# Side-chain choices in a minibinder against a bacterial helix-turn-helix protein

Target, a bacterial helix-turn-helix domain-containing protein: MRQTKERESSCRLAVDIEGLAAMLSCGQMTARKIAEDAGARITIGRRVLYSVQKVEKYLEAIAE

Starting minibinder, 88 residues: SANNGLKPVVQRFKRTVRDLRTLIERLVAANAGKSEAELDGMSRRIAERVLRKHRMDPFFAMVVRRFRPRILREAIAEYRARRAGLHQ

The site was mostly helical. The target's Met23, Leu24, Ile34, Val52, Val55, Leu59, Ile62 and Ala63 offered a nonpolar surface, accompanied by polar Ser25, Thr30 and Lys33 and acidic Glu56, Glu60 and Glu64. The binder faced it with helices 1 and 3 and the loops leading into them.

Nothing here was measured: the structures were predicted, and the effect of each change was inferred from how the model rated the interface. Every mutant was built on, and compared with, the best design so far, called the incumbent.

## The helices facing the target's C-terminal end

The first change was Phe13Ile, in binder helix 1, where the phenyl ring had rested against target Leu59, Ile62 and Ala63. The mutant was predicted to bind far worse, and the model could not place it with confidence. Isoleucine is also hydrophobic, so the likely problem was shape: a shorter, β-branched side chain may not have covered the same surface.

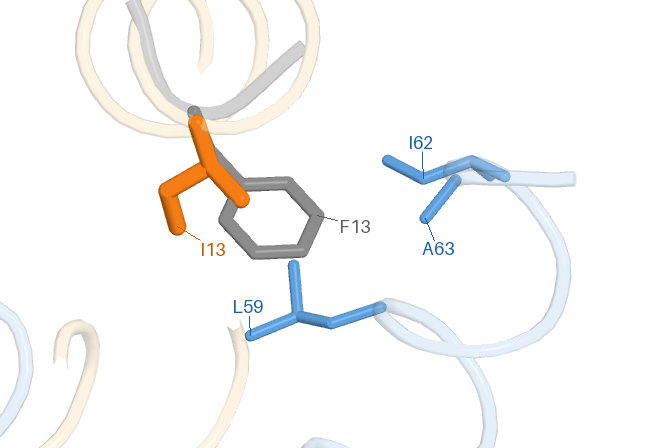
Phe13Ile laid onto the earlier design's pose, with the old side chain in gray, the new one in orange, and target Leu59, Ile62 and Ala63 in blue. Throughout, dashed lines are the polar contacts of just the one model drawn; the text follows the consensus of the predictions, so the two can differ.

On binder helix 3, Arg66Ala replaced an arginine that formed a salt bridge with target Glu56. Predicted binding was much weaker, and no reliable complex emerged. Alanine has neither the reach nor the charge to pair with that glutamate, which suggested that the bridge helped to position the helix.

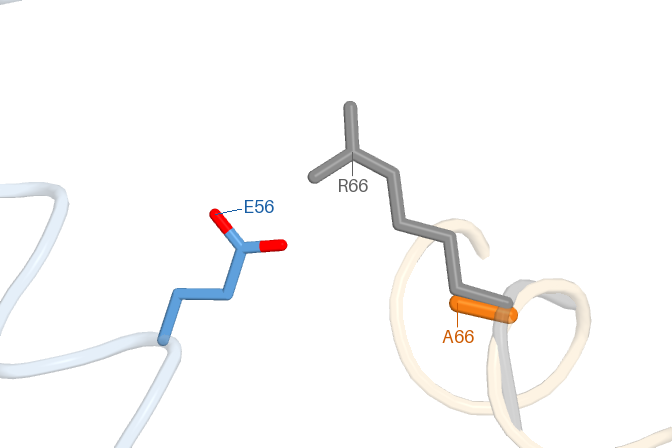
Arg66Ala superimposed on the earlier design's pose, beside target Glu56.

Next door, the binder's Phe67 lay against target Ala63 and Glu64. Phe67Met was predicted to bind far better, and it became the incumbent. The methionine settled against target Glu60 instead. A slim, flexible chain may have fitted this acidic edge more easily than a rigid ring, although the shift in contacts hardly explained the size of the gain.

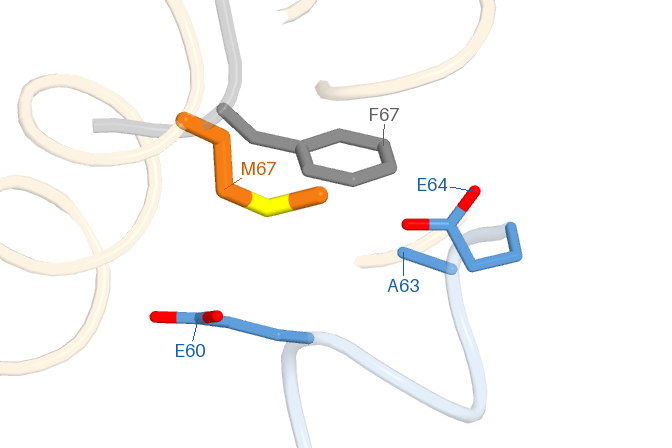
Phe67Met with target Glu60, Ala63 and Glu64.

## The loops and helix 1

Asp57Lys reversed a charge in the binder loop before helix 3, where the aspartate sat against target Ser25. Predicted binding weakened. Lysine still touched Ser25, while target Ile34 lost its contact with binder Leu6 and gained one with Val10. Aspartate often stabilizes the start of a helix, and losing that role was one possible cause.

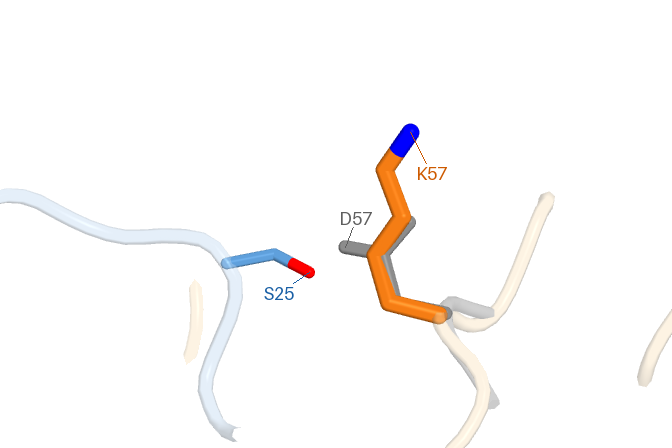
Asp57Lys next to target Ser25.

In helix 1, Val9Trp enlarged a residue that only grazed target Leu24 and Ile34. This mutant was predicted to bind worse, even though the indole made fuller contact, with target Cys26 and Ile34. Farther along the helix, binder Arg21 lost its hydrogen bond to the backbone of target Ala63, so accommodating the ring may have nudged the whole helix.

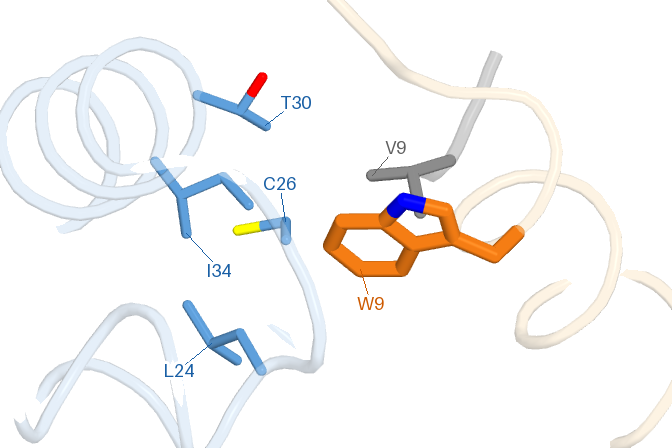
Val9Trp among target Leu24, Cys26, Thr30 and Ile34.

Ala2Asp added a negative charge near the binder's N-terminus, at a position with no consistent target contact. Predicted binding stayed about the same, and the incumbent kept its alanine. The aspartate merely brushed target Met29, probably too lightly to matter.

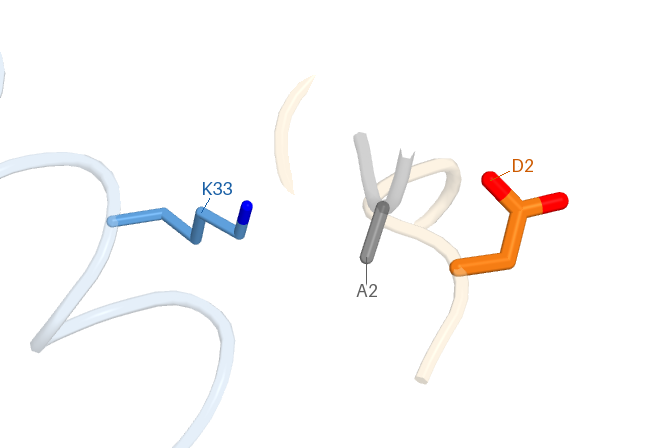
Ala2Asp shown with target Lys33.

Arg21Leu replaced the helix 1 arginine that hydrogen-bonded to the backbone of target Ala63. The result was far weaker predicted binding. Leucine found no lasting partner on the target, and its side chain cannot donate a hydrogen bond. Carbonyls at the end of a helix often lack partners, so the arginine may have fastened the binder to just such a spot.

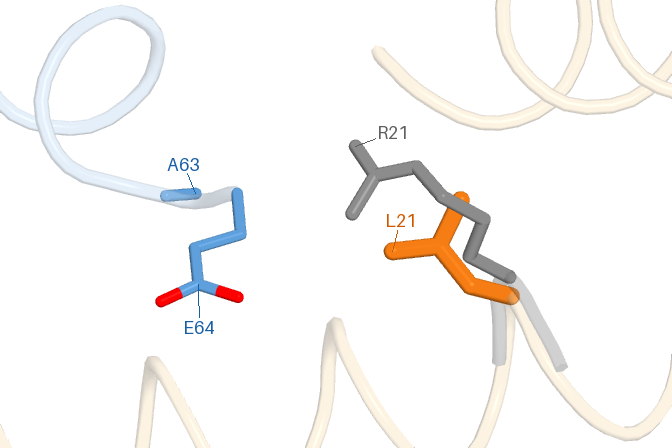
Arg21Leu near target Ala63 and Glu64.

Val10Tyr put a phenol ring where the incumbent's valine made only glancing contact with target Ile62. The mutant was predicted to bind about as well as the incumbent and was not carried forward. Tyrosine reached target Ile34, Tyr58, Leu59 and Ile62 and hydrogen-bonded to Asp37. The contacts did not explain why so much extra surface brought no benefit.

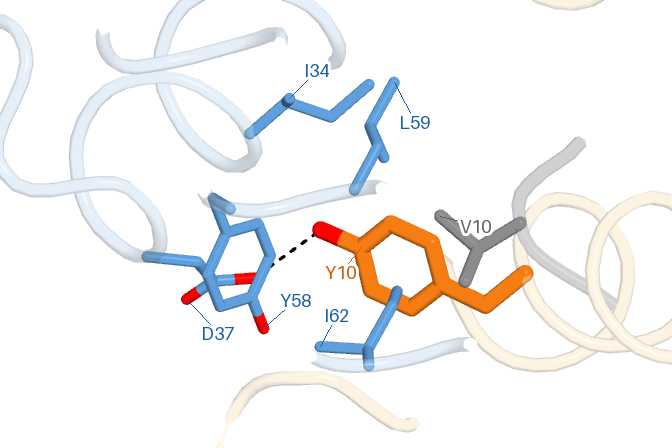
Val10Tyr with target Ile34, Asp37, Tyr58, Leu59 and Ile62.

## The hydrophobic center

Phe13Asp exchanged the binder ring lying on target Leu59 and Ala63 for a small acid. Predicted binding fell sharply, leaving no trustworthy arrangement to inspect. A carboxylate is costly to bury against nonpolar side chains, and, as with isoleucine, removing the broad aromatic face probably hurt.

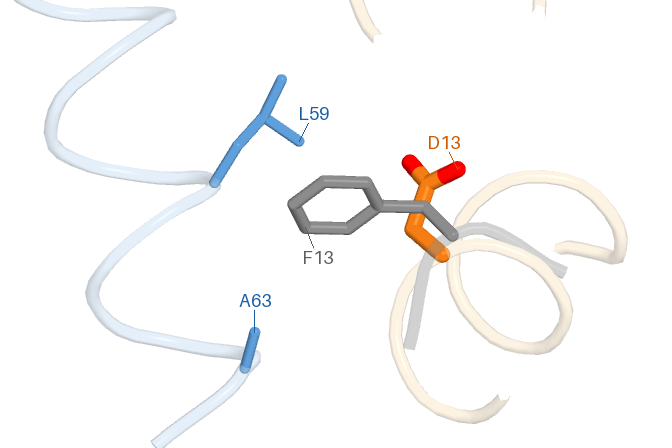
Phe13Asp overlaid on the earlier design's pose, with target Leu59 and Ala63.

Phe59Tyr added a hydroxyl to a helix 3 ring that nestled among target Met23, Leu24, Val52, Val55, Glu56 and Leu59. This mutant was predicted to bind much worse. Tyrosine hydrogen-bonded to the target backbone at Val52 and Glu56 but no longer packed against Met23 or Val52. The new bonds apparently did not repay the cost of stripping water from the hydroxyl and disturbing the fit in a mostly nonpolar pocket.

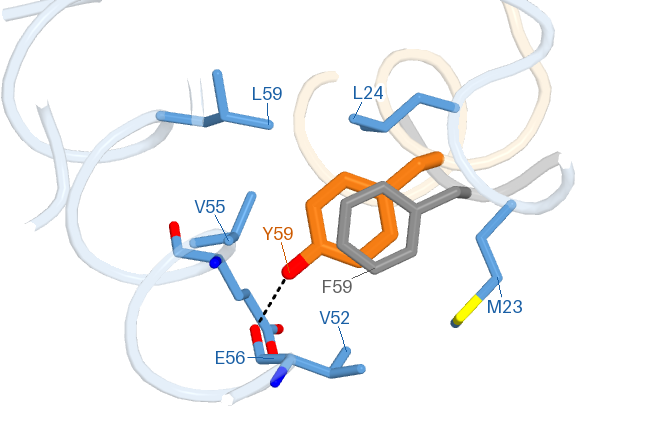
Phe59Tyr surrounded by target Met23, Leu24, Val52, Val55, Glu56 and Leu59.

Val17Leu lengthened a helix 1 side chain that rested on target Ala63. Predicted binding was far weaker, and the model reached no convincing placement for the binder. Helices can approach closely opposite an alanine, so there may have been no room for the extra carbon.

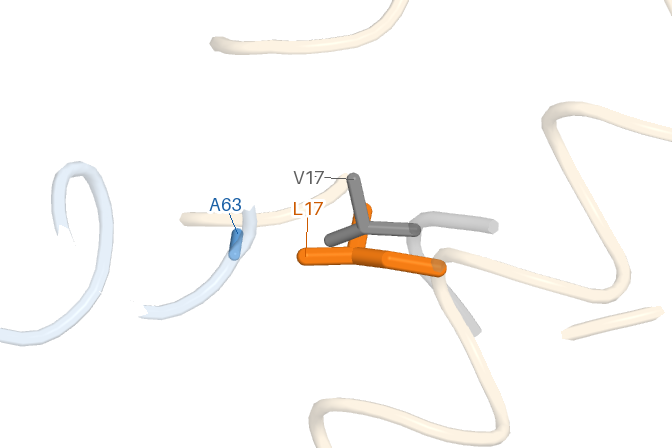
Val17Leu laid onto the earlier design's pose, opposite target Ala63.

## The flanks of the interface

Glu74Arg reversed the charge of a helix 3 residue that had no regular contact with the target. Predicted binding was stronger, and the change joined Met67 in the incumbent. The arginine formed a salt bridge with target Glu64. Replacing an acid with a long, basic side chain plausibly also suited the overall negative charge of this part of the target.

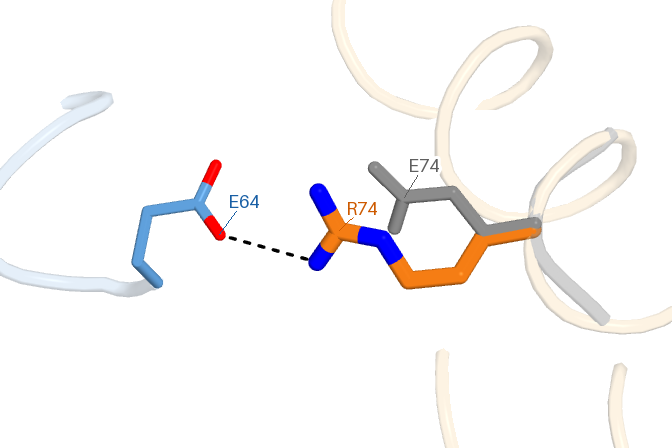
Glu74Arg with target Glu64.

In the loop before binder helix 1, Lys7Pro replaced a lysine that just skimmed target Thr30 in the incumbent. The mutant was predicted to bind better and took over as incumbent. Proline lay against target Thr30, Lys33 and Ile34. In addition, binder Val10 gained contact with target Leu59, and binder Lys14 hydrogen-bonded to the backbone of target Ile62. Proline may have steadied the entry into the helix, while also removing a positive charge near target Lys33.

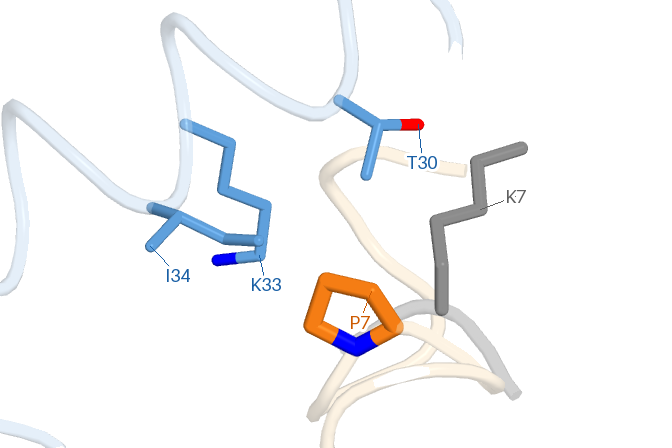
Lys7Pro beside target Thr30, Lys33 and Ile34.

## The aromatic positions and the N-terminal loop

Phe59Arg put a charged binder side chain in place of the ring held by target Met23, Leu24, Val52, Val55, Glu56 and Leu59. It was predicted to bind worse. Arginine made a salt bridge with Glu56 but, of the other pocket residues, touched only Met23. Binder Val63 shifted from target Leu59 to Glu56, and binder Met62 lost its contact with Glu56. The ion pair probably made up for only part of the lost hydrophobic packing.

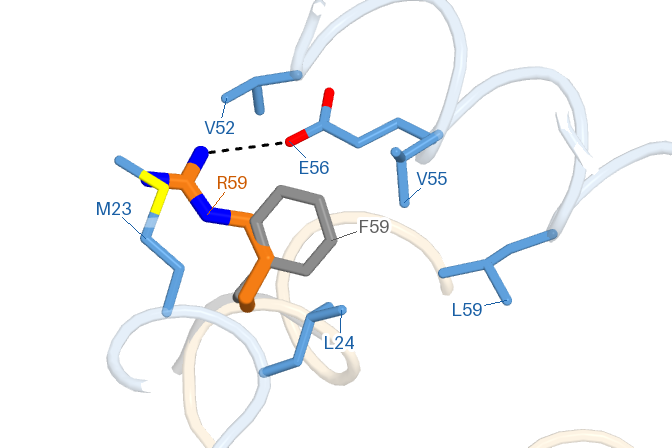
Phe59Arg with target Met23, Leu24, Val52, Val55, Glu56 and Leu59.

Gly5Ser gave a small polar side chain to a binder loop position that lightly touched target Lys33. Predicted binding was essentially unchanged, so glycine stayed. Serine made the same faint contact, suggesting that the position lay at the margin of the site.

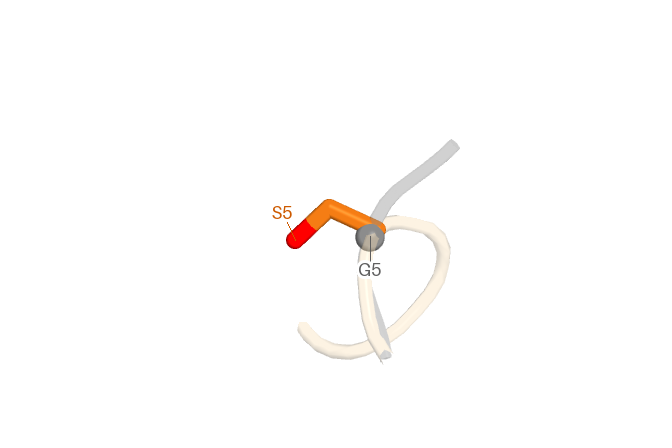
Gly5Ser, with no target residue close enough to be drawn.

Phe13Tyr added a hydroxyl to the helix 1 ring on target Leu59 and Ala63. Mutant and incumbent were predicted to bind about equally, and phenylalanine was retained. Tyrosine kept both contacts and hydrogen-bonded to the backbone of Leu59. Binder Met67 picked up target Ala63, while binder Val10 let go of target Leu59. Set beside the isoleucine and aspartate mutants, this pointed to the aromatic ring as the feature that mattered.

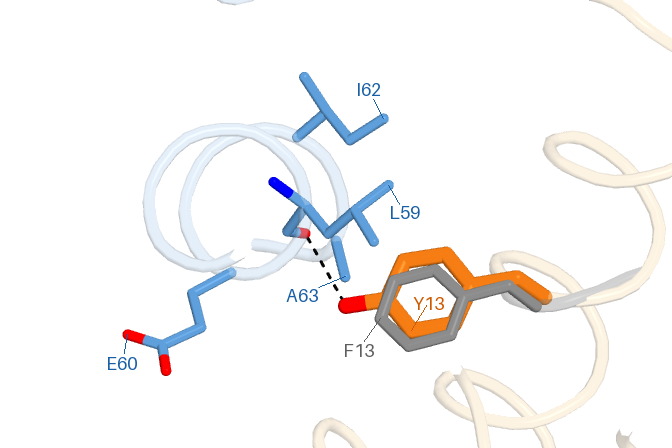
Phe13Tyr against target Leu59, Glu60, Ile62 and Ala63.

Gly5Leu placed a larger, nonpolar residue where the binder's glycine grazed target Lys33. There was little difference in predicted binding, and the change was not kept. Leucine hardly engaged Lys33 either. The salt bridge between binder Arg74 and target Glu64 was absent from this model, a reason to doubt that this one contact explained the whole benefit of Glu74Arg.

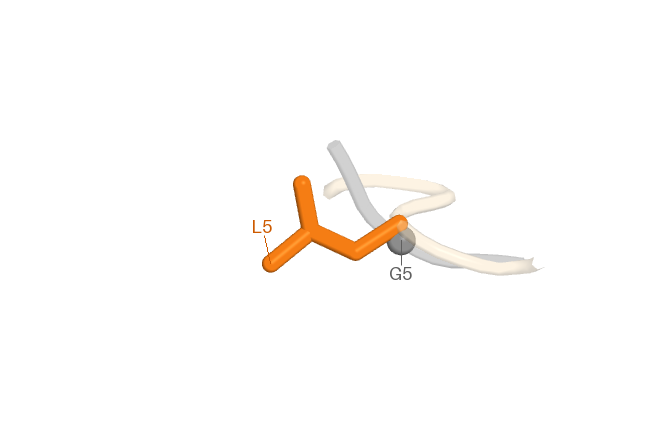
Gly5Leu, with no target residue within drawing range.

Ala2Leu added hydrophobic bulk at a binder position that lacked a stable partner on the target. Predicted binding held about level, leaving the incumbent in place. Leucine found no partner either, and together with the aspartate result this suggested that position 2 lay outside the working interface.

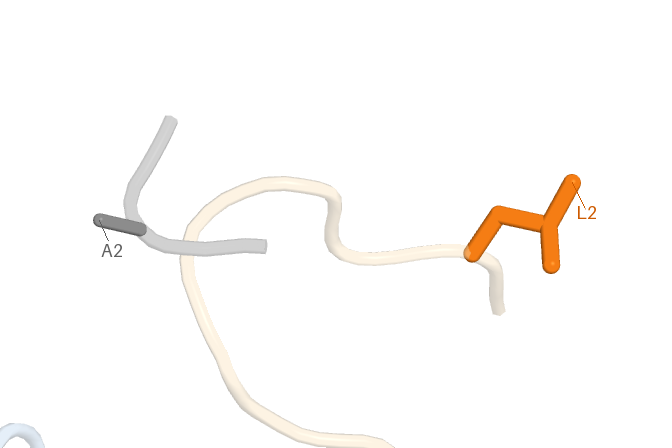
Ala2Leu, with the old binder laid onto the new pose and no target residue near enough to show.

## The whole interface

The best design overall combined Lys7Pro, Phe67Met and Glu74Arg. It was predicted to bind far better than the starting design, and its interface was modelled with confidence.

Final sequence: SANNGLPPVVQRFKRTVRDLRTLIERLVAANAGKSEAELDGMSRRIAERVLRKHRMDPFFAMVVRRMRPRILRRAIAEYRARRAGLHQ

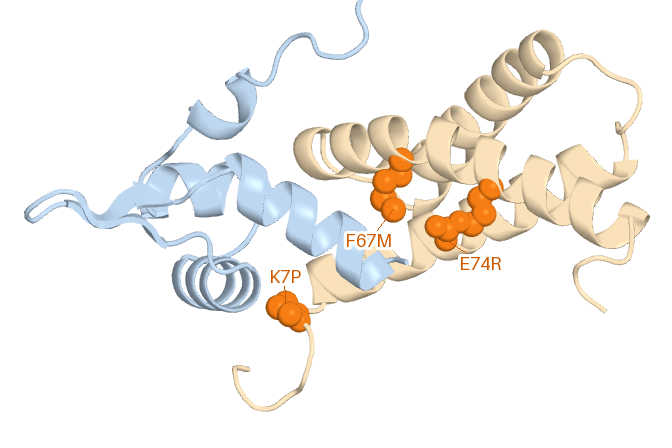
The final complex, with the target in pale blue, the binder in pale orange, and the side chains that differ from the start as orange spheres.

The predictions favored a closely fitted nonpolar center. That meant phenylalanine at binder position 59 for the pocket around target Leu24 and Val55, phenylalanine or tyrosine at position 13 over target Leu59 and Ala63, and a compact valine at position 17. Binder Val10, Phe60 and Val63 completed the packing around target Leu59, although the last two were never varied.

Around that center, the models favored arginines facing the target's acidic C-terminal end. Binder Arg66, Arg70 and Arg74 paired with target Glu56, Glu60 and Glu64, respectively, though Arg70 was not tested. Binder Arg21 and the untested Lys14 hydrogen-bonded to the target backbone. Elsewhere on the binder, flexible methionine was preferred to phenylalanine at position 67, proline to lysine at 7, and aspartate to lysine at 57.

The predictions argued against a hydroxyl or a positive charge at binder position 59, loss of the ring at 13, added bulk at 9 or 17, and removal of Arg21 or Arg66. The changes at positions 2 and 5 made little difference, as did the extra contacts from tyrosine at 10. A new contact was therefore a poor guide by itself, and was best weighed against the packing and hydrogen bonds it might displace.